Designing a minibinder for a putative Fis-like DNA-binding protein

How does a small protein hold on to a surface that mixes charged side chains, hydrophobic groups and exposed loop backbone? Covering hydrophobic groups is usually favorable, but polar groups that give up water need new partners. This is the problem posed by the target, a putative Fis-like DNA-binding protein from Legionellales, to a helical binder of 91 residues.

Target sequence: MTTIGNEAGDTTSSLAASVTQSVQKYFTELKGTDPVDLYQFVLEEIETPLFRAVMEHCKYNQSRAAIMLGISRGTLRTKLRRYFDDKYVGTRD

Starting binder sequence: MSERERLIRRLMEVGGISRERAERLVDRALEAARRGGSRGEREFKSVYLRIAILLRRHTGNEIVEIPAPIPSNPEEALRVLMRLVDEAASQ

The predicted pose of the binder on its target:
Amino acid sequence: MTTIGNEAGDTTSSLAASVTQSVQKYFTELKGTDPVDLYQFVLEEIETPLFRAVMEHCKYNQSRAAIMLGISRGTLRTKLRRYFDDKYVGTRD
Amino acid sequence: MSERERLIRRLMEVGGISRERAERLVDRALEAARRGGSRGEREFKSVYLRIAILLRRHTGNEIVEIPAPIPSNPEEALRVLMRLVDEAASQ
Repeated sequence: MTTIGNEAGDTTSSLAASVTQSVQKYFTELKGTDPVDLYQFVLEEIETPLFRAVMEHCKYNQSRAAIMLGISRGTLRTKLRRYFDDKYVGTRD
Repeated sequence: MSERERLIRRLMEVGGISRERAERLVDRALEAARRGGSRGEREFKSVYLRIAILLRRHTGNEIVEIPAPIPSNPEEALRVLMRLVDEAASQ
């Protein structure tokens, strides 16, 4: 059931809120210790599900996924290996 | 097989993450332990909690606990991290 403050609206707004909440929870769990490498950690946490969802949407076509993401195929391949090891090796086109 | 390699493999298995991500987390924690001092302790704590959160998300098992005392060298850090991974796996 949707609360009064959560209307069916801009999906971008919902995503931004999720990222904010996750980062705020992380700060809380650190109990006053400043995080290190926060940018890279958050980037990897966001990129992993992003690339998984896009690869599944594109039925594992790396060329199509790279175009949709707006990055080079080489960059995509590097990130796929970084996050998923060899899972998507051989899934090109 | 080295203690580092054992930990990386265990973290991959229990945390459900790639080798590259596991290596970076482990090595960053070891770097922090090697640094020492109040800065090294803060850095280690941050990476430790990062690993604990990742393990919690994958396993569904709970509560993030800060180690006491904080490791002051890489060998001790490896043992602390292995205990964290094993505890997450055993719940």

All structures and binding effects here are computed, and none has been measured. Each mutant is made from the current lead, the best design so far, and compared with it. The starting binder is the first lead.

In deciding what to keep, should we expect R19Y+L49F to bind worse than the current lead? No, it is predicted to bind about the same, and the lead stays. Binder position 19 hydrogen-bonds to target Asp85 through its backbone, which tyrosine supplies as well as arginine does. At binder position 49, phenylalanine rests against target Leu30 just as leucine did.

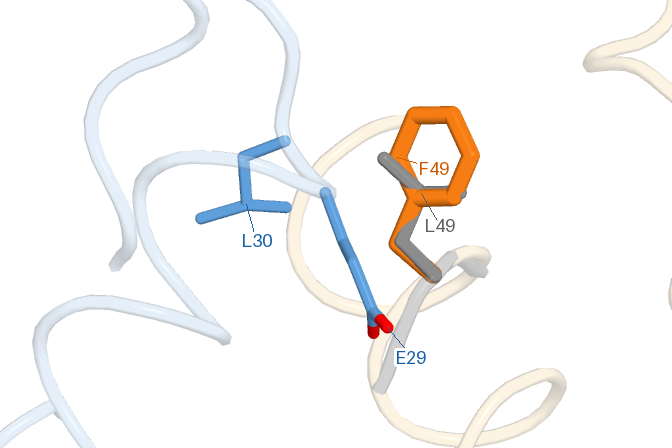
L49F near target Glu29 and Leu30, with the old side chain in gray, the new one in orange and target residues in blue. Only one of the repeated predictions is pictured each time, with dashes for its possible hydrogen bonds; the text counts only contacts that most of the models share.

Does E20Q+R50Q make the binder stickier? Yes, it is predicted to be stickier, and it becomes the current lead. In the binder's second helix, Gln20 gives up a salt bridge to target Arg82 but stays against it. In the third helix, Arg50 lay against target Phe41; Gln50 keeps that contact and adds hydrogen bonds to target Tyr26 and the Val36 backbone. A neutral amide plausibly suits these aromatic surroundings better than a charge, although neither mutation is tested alone.

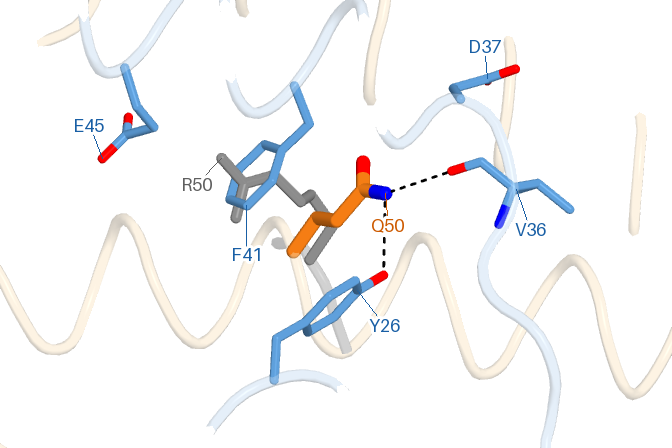
R50Q with target Tyr26, Val36, Asp37, Phe41 and Glu45.

Does R28V weaken or strengthen the grip on the target? It greatly weakens the modelled grip and is dropped. Binder Arg28 reaches from the second helix to form a salt bridge with Asp37 in a target loop. Valine, short and uncharged, makes no lasting contact, so the missing charge pair is the likely cause.

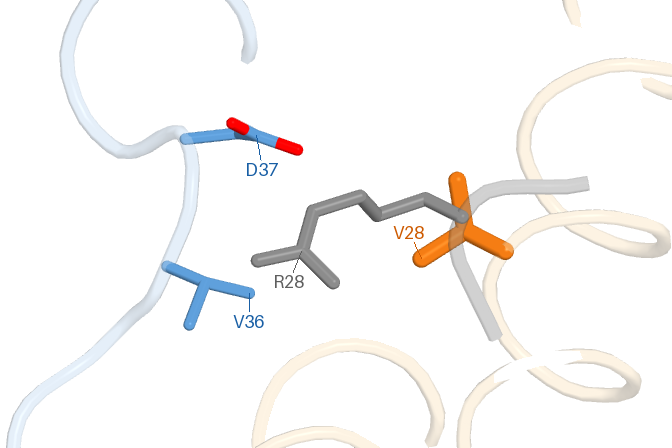
R28V with target Val36 and Asp37.

How does S18L affect the thermodynamic favorability of binding? The computed favorability falls sharply, so serine stays. Ser18, in a binder loop, hydrogen-bonds to the backbone of target Arg82 and lies against Tyr83. Leucine keeps only the latter contact, and the neighboring bond from binder Arg19 to target Asp85 also disappears. The small hydroxyl side chain seems to position this end of the interface.

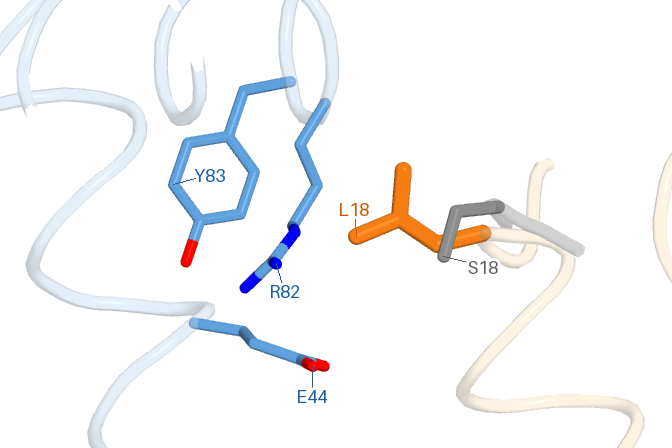
S18L with target Glu44, Arg82 and Tyr83, the old binder overlaid on the new pose.

What happens when the binder carries Q20R+R42A+S46Y? Predicted binding deteriorates severely, and the mutant is set aside. In the lead, binder Gln20 meets target Arg82, binder Arg42 meets target Thr33, and binder Ser46 hydrogen-bonds to target Tyr26 and the Val36 backbone. The mutant cannot be placed reliably on the target, so its contacts are unknown. Crowding by tyrosine or repulsion between arginines could be responsible.

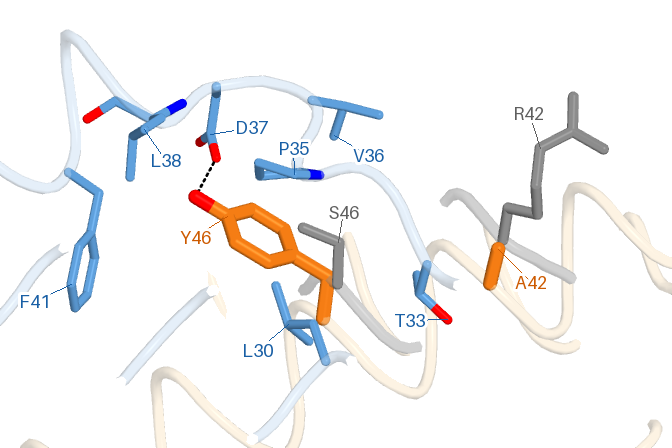
S46Y and R42A with target residues including Leu30, Thr33, Pro35 and Val36.

How would you describe the impact of R24T+E43Y? It is predicted to be strongly negative, and neither mutation is kept. Binder Arg24 loses its salt bridge to target Glu44 and its contact with Gln40, and threonine replaces neither. Binder Tyr43 stays against target Val36 and gains a hydrogen bond to Asp37. The lost salt bridge is a reasonable suspect, but the two mutations cannot be separated.

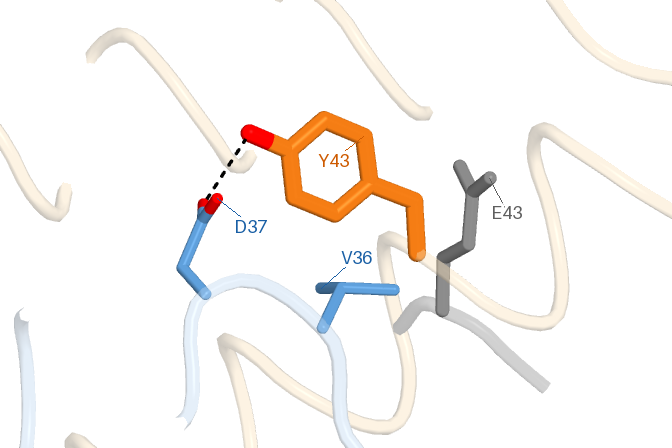
E43Y with target Val36 and Asp37.

Should R42A alone bind worse than the current lead? No, it is expected to bind about equally, and the lead is unchanged. Binder Arg42 rests on target Thr33, whereas alanine only grazes Thr33 and Asp34. That contact appears dispensable, which points to Q20R or S46Y as the trouble in the earlier triple mutant.

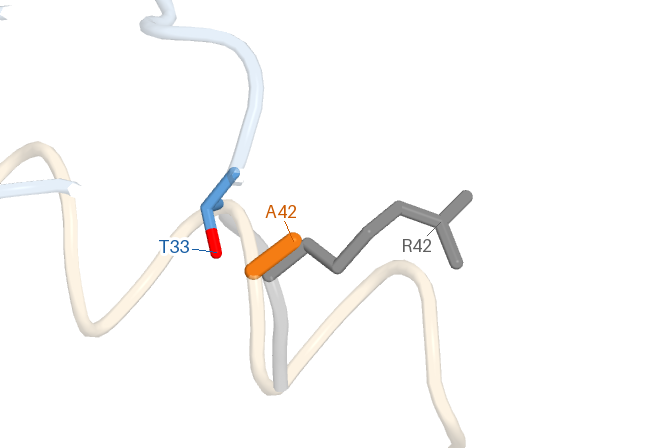
R42A with target Thr33.

Is the binder stickier with S46V? No, it is predicted to be far less sticky, and valine is rejected. From the binder's third helix, Val46 touches target Pro35 and Val36, but serine's hydrogen bonds to target Tyr26 and the Val36 backbone are gone. Binder Gln50 loses its bond to that backbone too. Hydrophobic contact apparently cannot compensate for leaving these polar groups without partners.

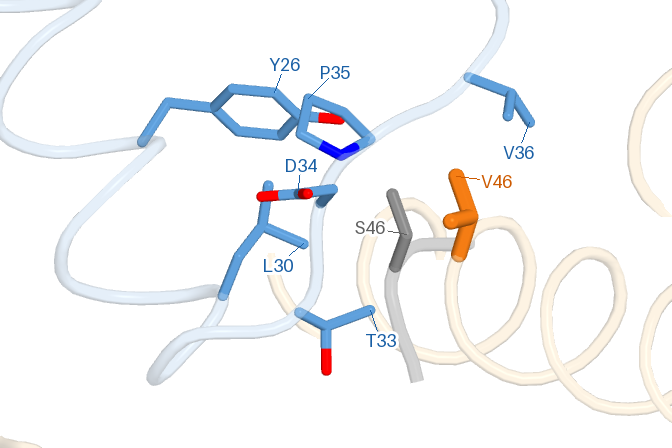
S46V with target Tyr26, Leu30 and the loop from Thr33 to Val36.

Does S46R loosen or tighten the grip? It loosens the predicted grip greatly and is discarded. No dependable bound arrangement emerges, so there are no new contacts to inspect. Arginine can donate hydrogen bonds, but it is probably too long, and perhaps too costly to strip of water, for serine's niche beside target Tyr26 and Pro35.

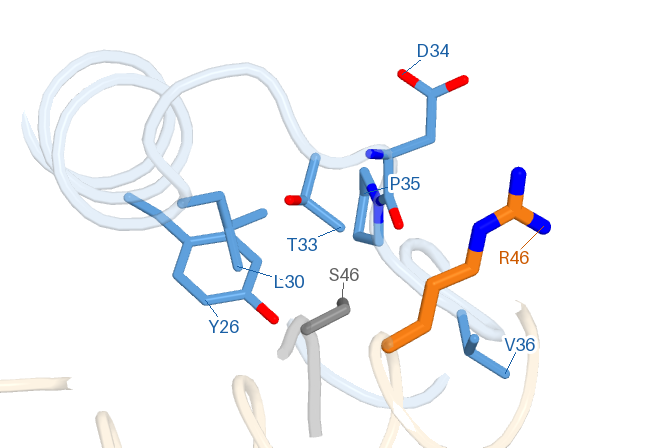
S46R with target Tyr26, Leu30 and the loop from Thr33 to Val36.

How does the favorability of binding respond to S46N? The computed favorability goes up, and this mutant becomes the current lead. Binder Asn46 keeps hydrogen bonds to target Tyr26 and the Val36 backbone, adds one to the Asp34 backbone, and nestles against Leu30, Pro35 and Val36. A compact amide seems to offer the polarity that valine lacks without the bulk of arginine or tyrosine, while reaching farther than serine.

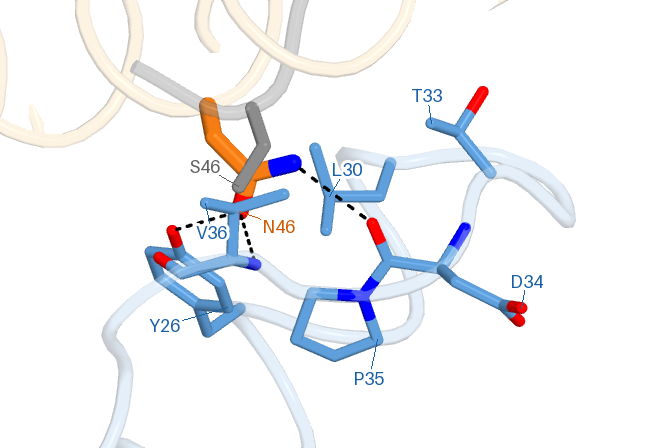
S46N with target Tyr26, Leu30 and the loop from Thr33 to Val36.

What becomes of binding with L49A+I53L+I66Q? It is predicted to deteriorate greatly, so the lead stands. Binder Leu49 covers target Tyr26, Glu29 and Leu30, and alanine no longer reaches Glu29. Binder Leu53 keeps isoleucine's partners, target Tyr26 and Phe41, while binder loop position 66 only brushes the target before and after. Thinner hydrophobic packing may explain the loss, though no single mutation can be blamed.

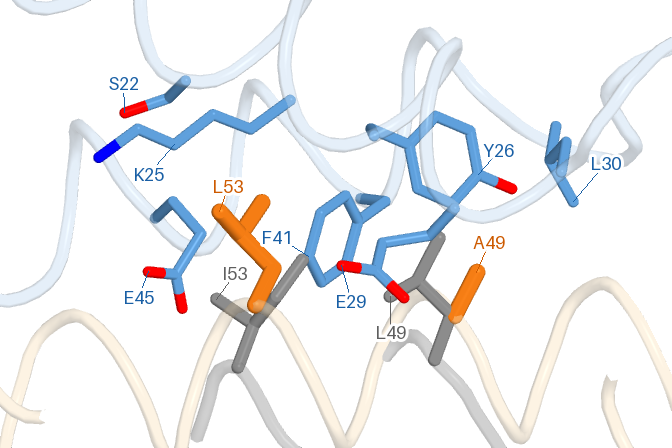
I53L and L49A with target residues including Tyr26, Glu29, Leu30 and Phe41.

What is the impact of Q20E+T59S+M82Q? The predicted impact is negligible, and none is carried forward. Binder Glu20 restores the salt bridge to target Arg82, while binder positions 59 and 82 have little or no contact in either form. That salt bridge seems to add little, which suggests that R50Q drove the earlier gain.

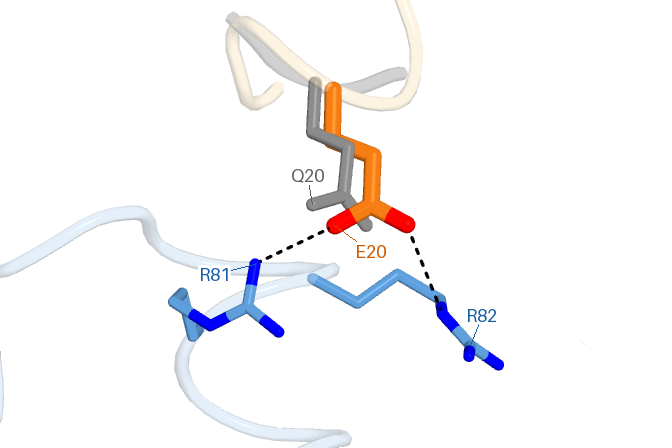
Q20E with target Arg81 and Arg82.

Would Q20I+L54F bind worse than the current lead? No, its modelled binding is about the same, and the lead is retained. Binder Ile20 lies against target Arg81 as well as Arg82, and binder Phe54 meets target Phe41 and Glu45 as leucine did. Elsewhere, the salt bridge from binder Arg28 and the bond from binder Gln50 to the target backbone drop out. The contacts do not explain why this costs so little, and they caution that R28V may have lost more than a charge pair.

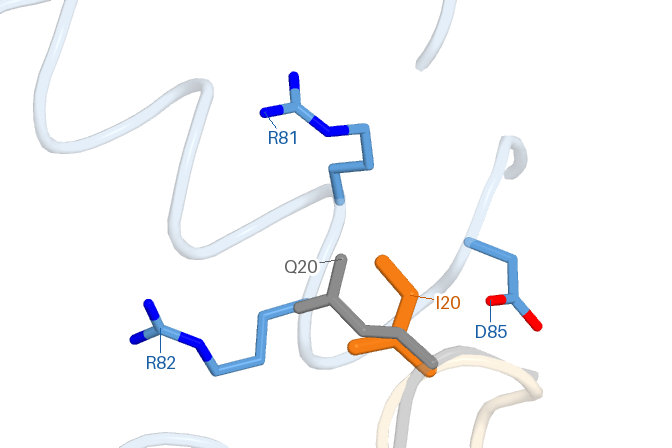
Q20I with target Arg81, Arg82 and Asp85.

Does L49R+I53M+I63D make the binder stickier? No, it is computed to be much less sticky and is dropped. Binder Arg49 hydrogen-bonds to the backbone of target Glu29 and Leu30 but leaves Tyr26. Binder Met53 loses target Phe41, and binder Asp63 loses isoleucine's faint contact with target Lys25 and Glu29. Poorer coverage of the aromatic rings is a plausible cause, as is an added acid near target Glu29.

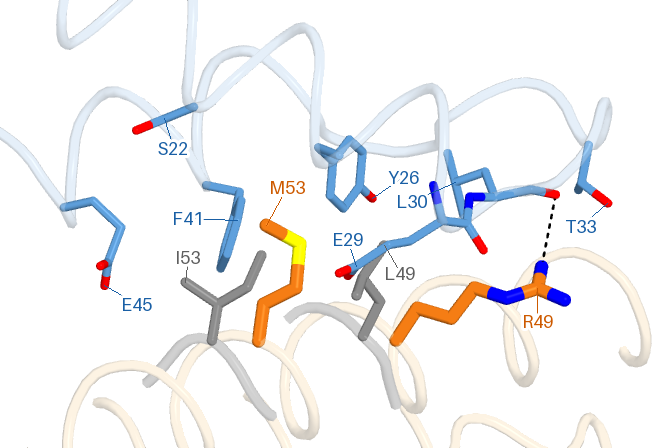
L49R and I53M with target residues including Tyr26, Glu29, Leu30 and Phe41.

Does N61W weaken or strengthen the grip? Neither: the predicted grip is essentially unchanged, as is the lead. Asn61, in a binder loop, only skims target Lys25, and tryptophan finds no stable partner. A large hydrophobic side chain presumably earns nothing without a surface to cover.

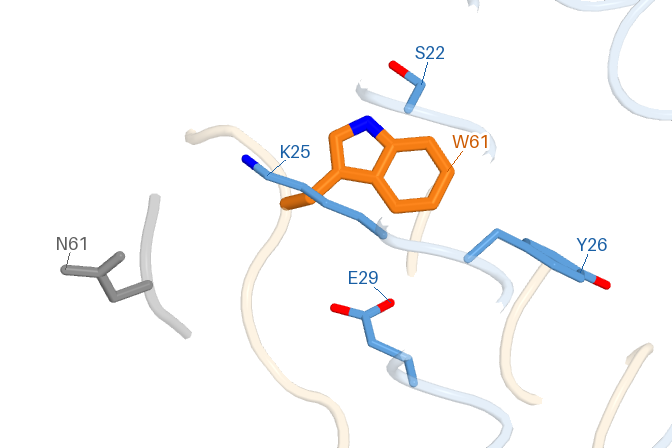
N61W with target Ser22, Lys25, Tyr26 and Glu29, the old binder overlaid on the new pose.

How is the favorability of binding affected by R21Q+N46R+H58S? The predicted favorability drops steeply, and the mutant is rejected. It has no trustworthy bound structure. In the lead, binder Arg21 forms salt bridges with target Glu44 and Glu45, binder Asn46 bonds to the target loop, and binder His58 has no regular partner. Arginine at 46 was already damaging alone and may be explanation enough, so the cost of R21Q remains unknown.

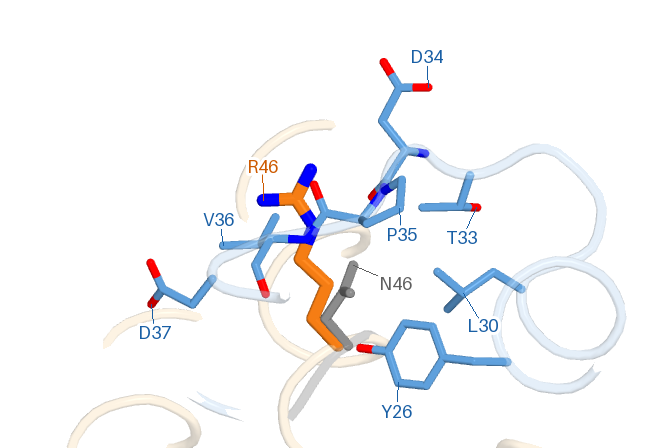
N46R with target Tyr26, Leu30 and the loop from Thr33 to Asp37, the mutant overlaid on the earlier design's pose.

What happens when the binder carries H58E? Binding is expected to stay level, and histidine remains. Neither side chain at this third-helix position engages the target consistently, so the new charge probably has little to act on.

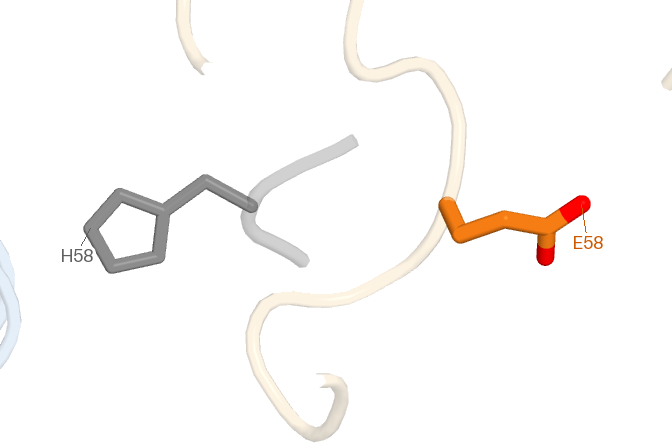
H58E, with the old binder overlaid on the new pose and no target residue near enough to draw.

How would you describe the impact of Q20Y+R42A+L54I? It is predicted to be positive, and all three mutations enter the current lead. Binder Tyr20 lies against target Arg82, as glutamine did. Binder Ala42 only grazes target Thr33, Asp34 and Val36, where arginine sat closely, and binder Ile54 keeps target Phe41 while releasing Glu45. An aromatic ring can pair well with arginine, but the contacts do not clearly explain the gain or assign it to one mutation.

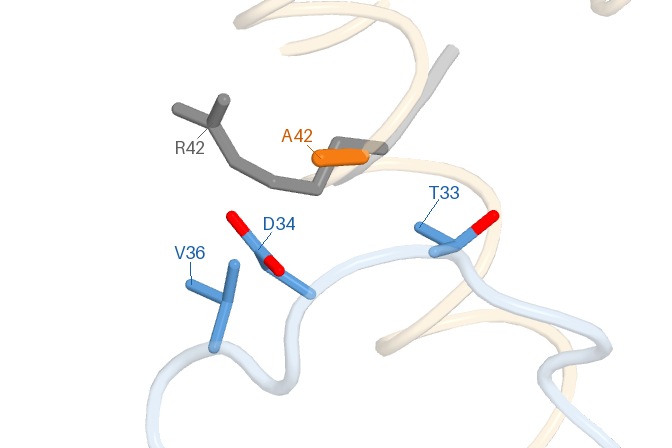
R42A with target Thr33, Asp34 and Val36.

This mutant is the best design overall. It differs from the start by E20Y+R42A+S46N+R50Q+L54I and is predicted to bind far better, with a confidently modelled interface.

Final binder sequence: MSERERLIRRLMEVGGISRYRAERLVDRALEAARRGGSRGEAEFKNVYLQIAIILRRHTGNEIVEIPAPIPSNPEEALRVLMRLVDEAASQ

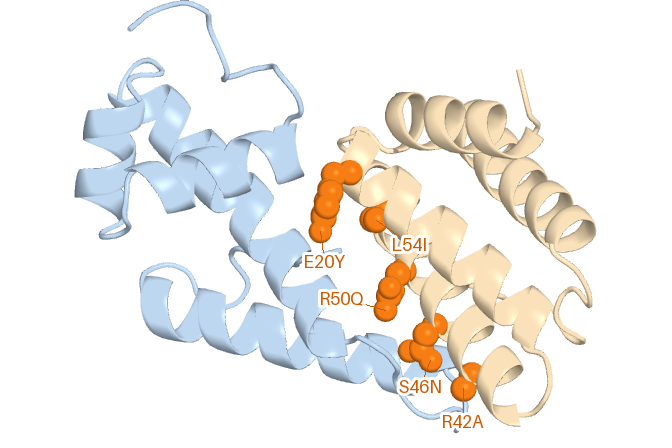
The whole final complex, with the target in pale blue, the binder in pale orange and side chains that differ from the start as orange spheres.

The predictions favor a binder whose third helix brings neutral amides to target Tyr26 and the loop backbone around Val36: asparagine at 46 and, less directly supported, glutamine at 50. Beside them, binder Leu49, Ile53 and Ile54 cover the hydrophobic patch of target Tyr26, Leu30 and Phe41. The predictions also favor serine at binder position 18, bonded to the target backbone, and arginines at 21, 24 and 28 facing target Glu44, Glu45 and Asp37, though only Arg28 is tested alone. Binder position 20 accepts varied side chains, and 42, 58 and 61 appear to matter little.

The changes to avoid, by these predictions, are valine or a bulky residue at binder position 46, leucine at 18, and short neutral replacements for the arginines that face the target's acids. Shrinking or charging Leu49 while altering Ile53 also looks risky, on the evidence of combined mutations.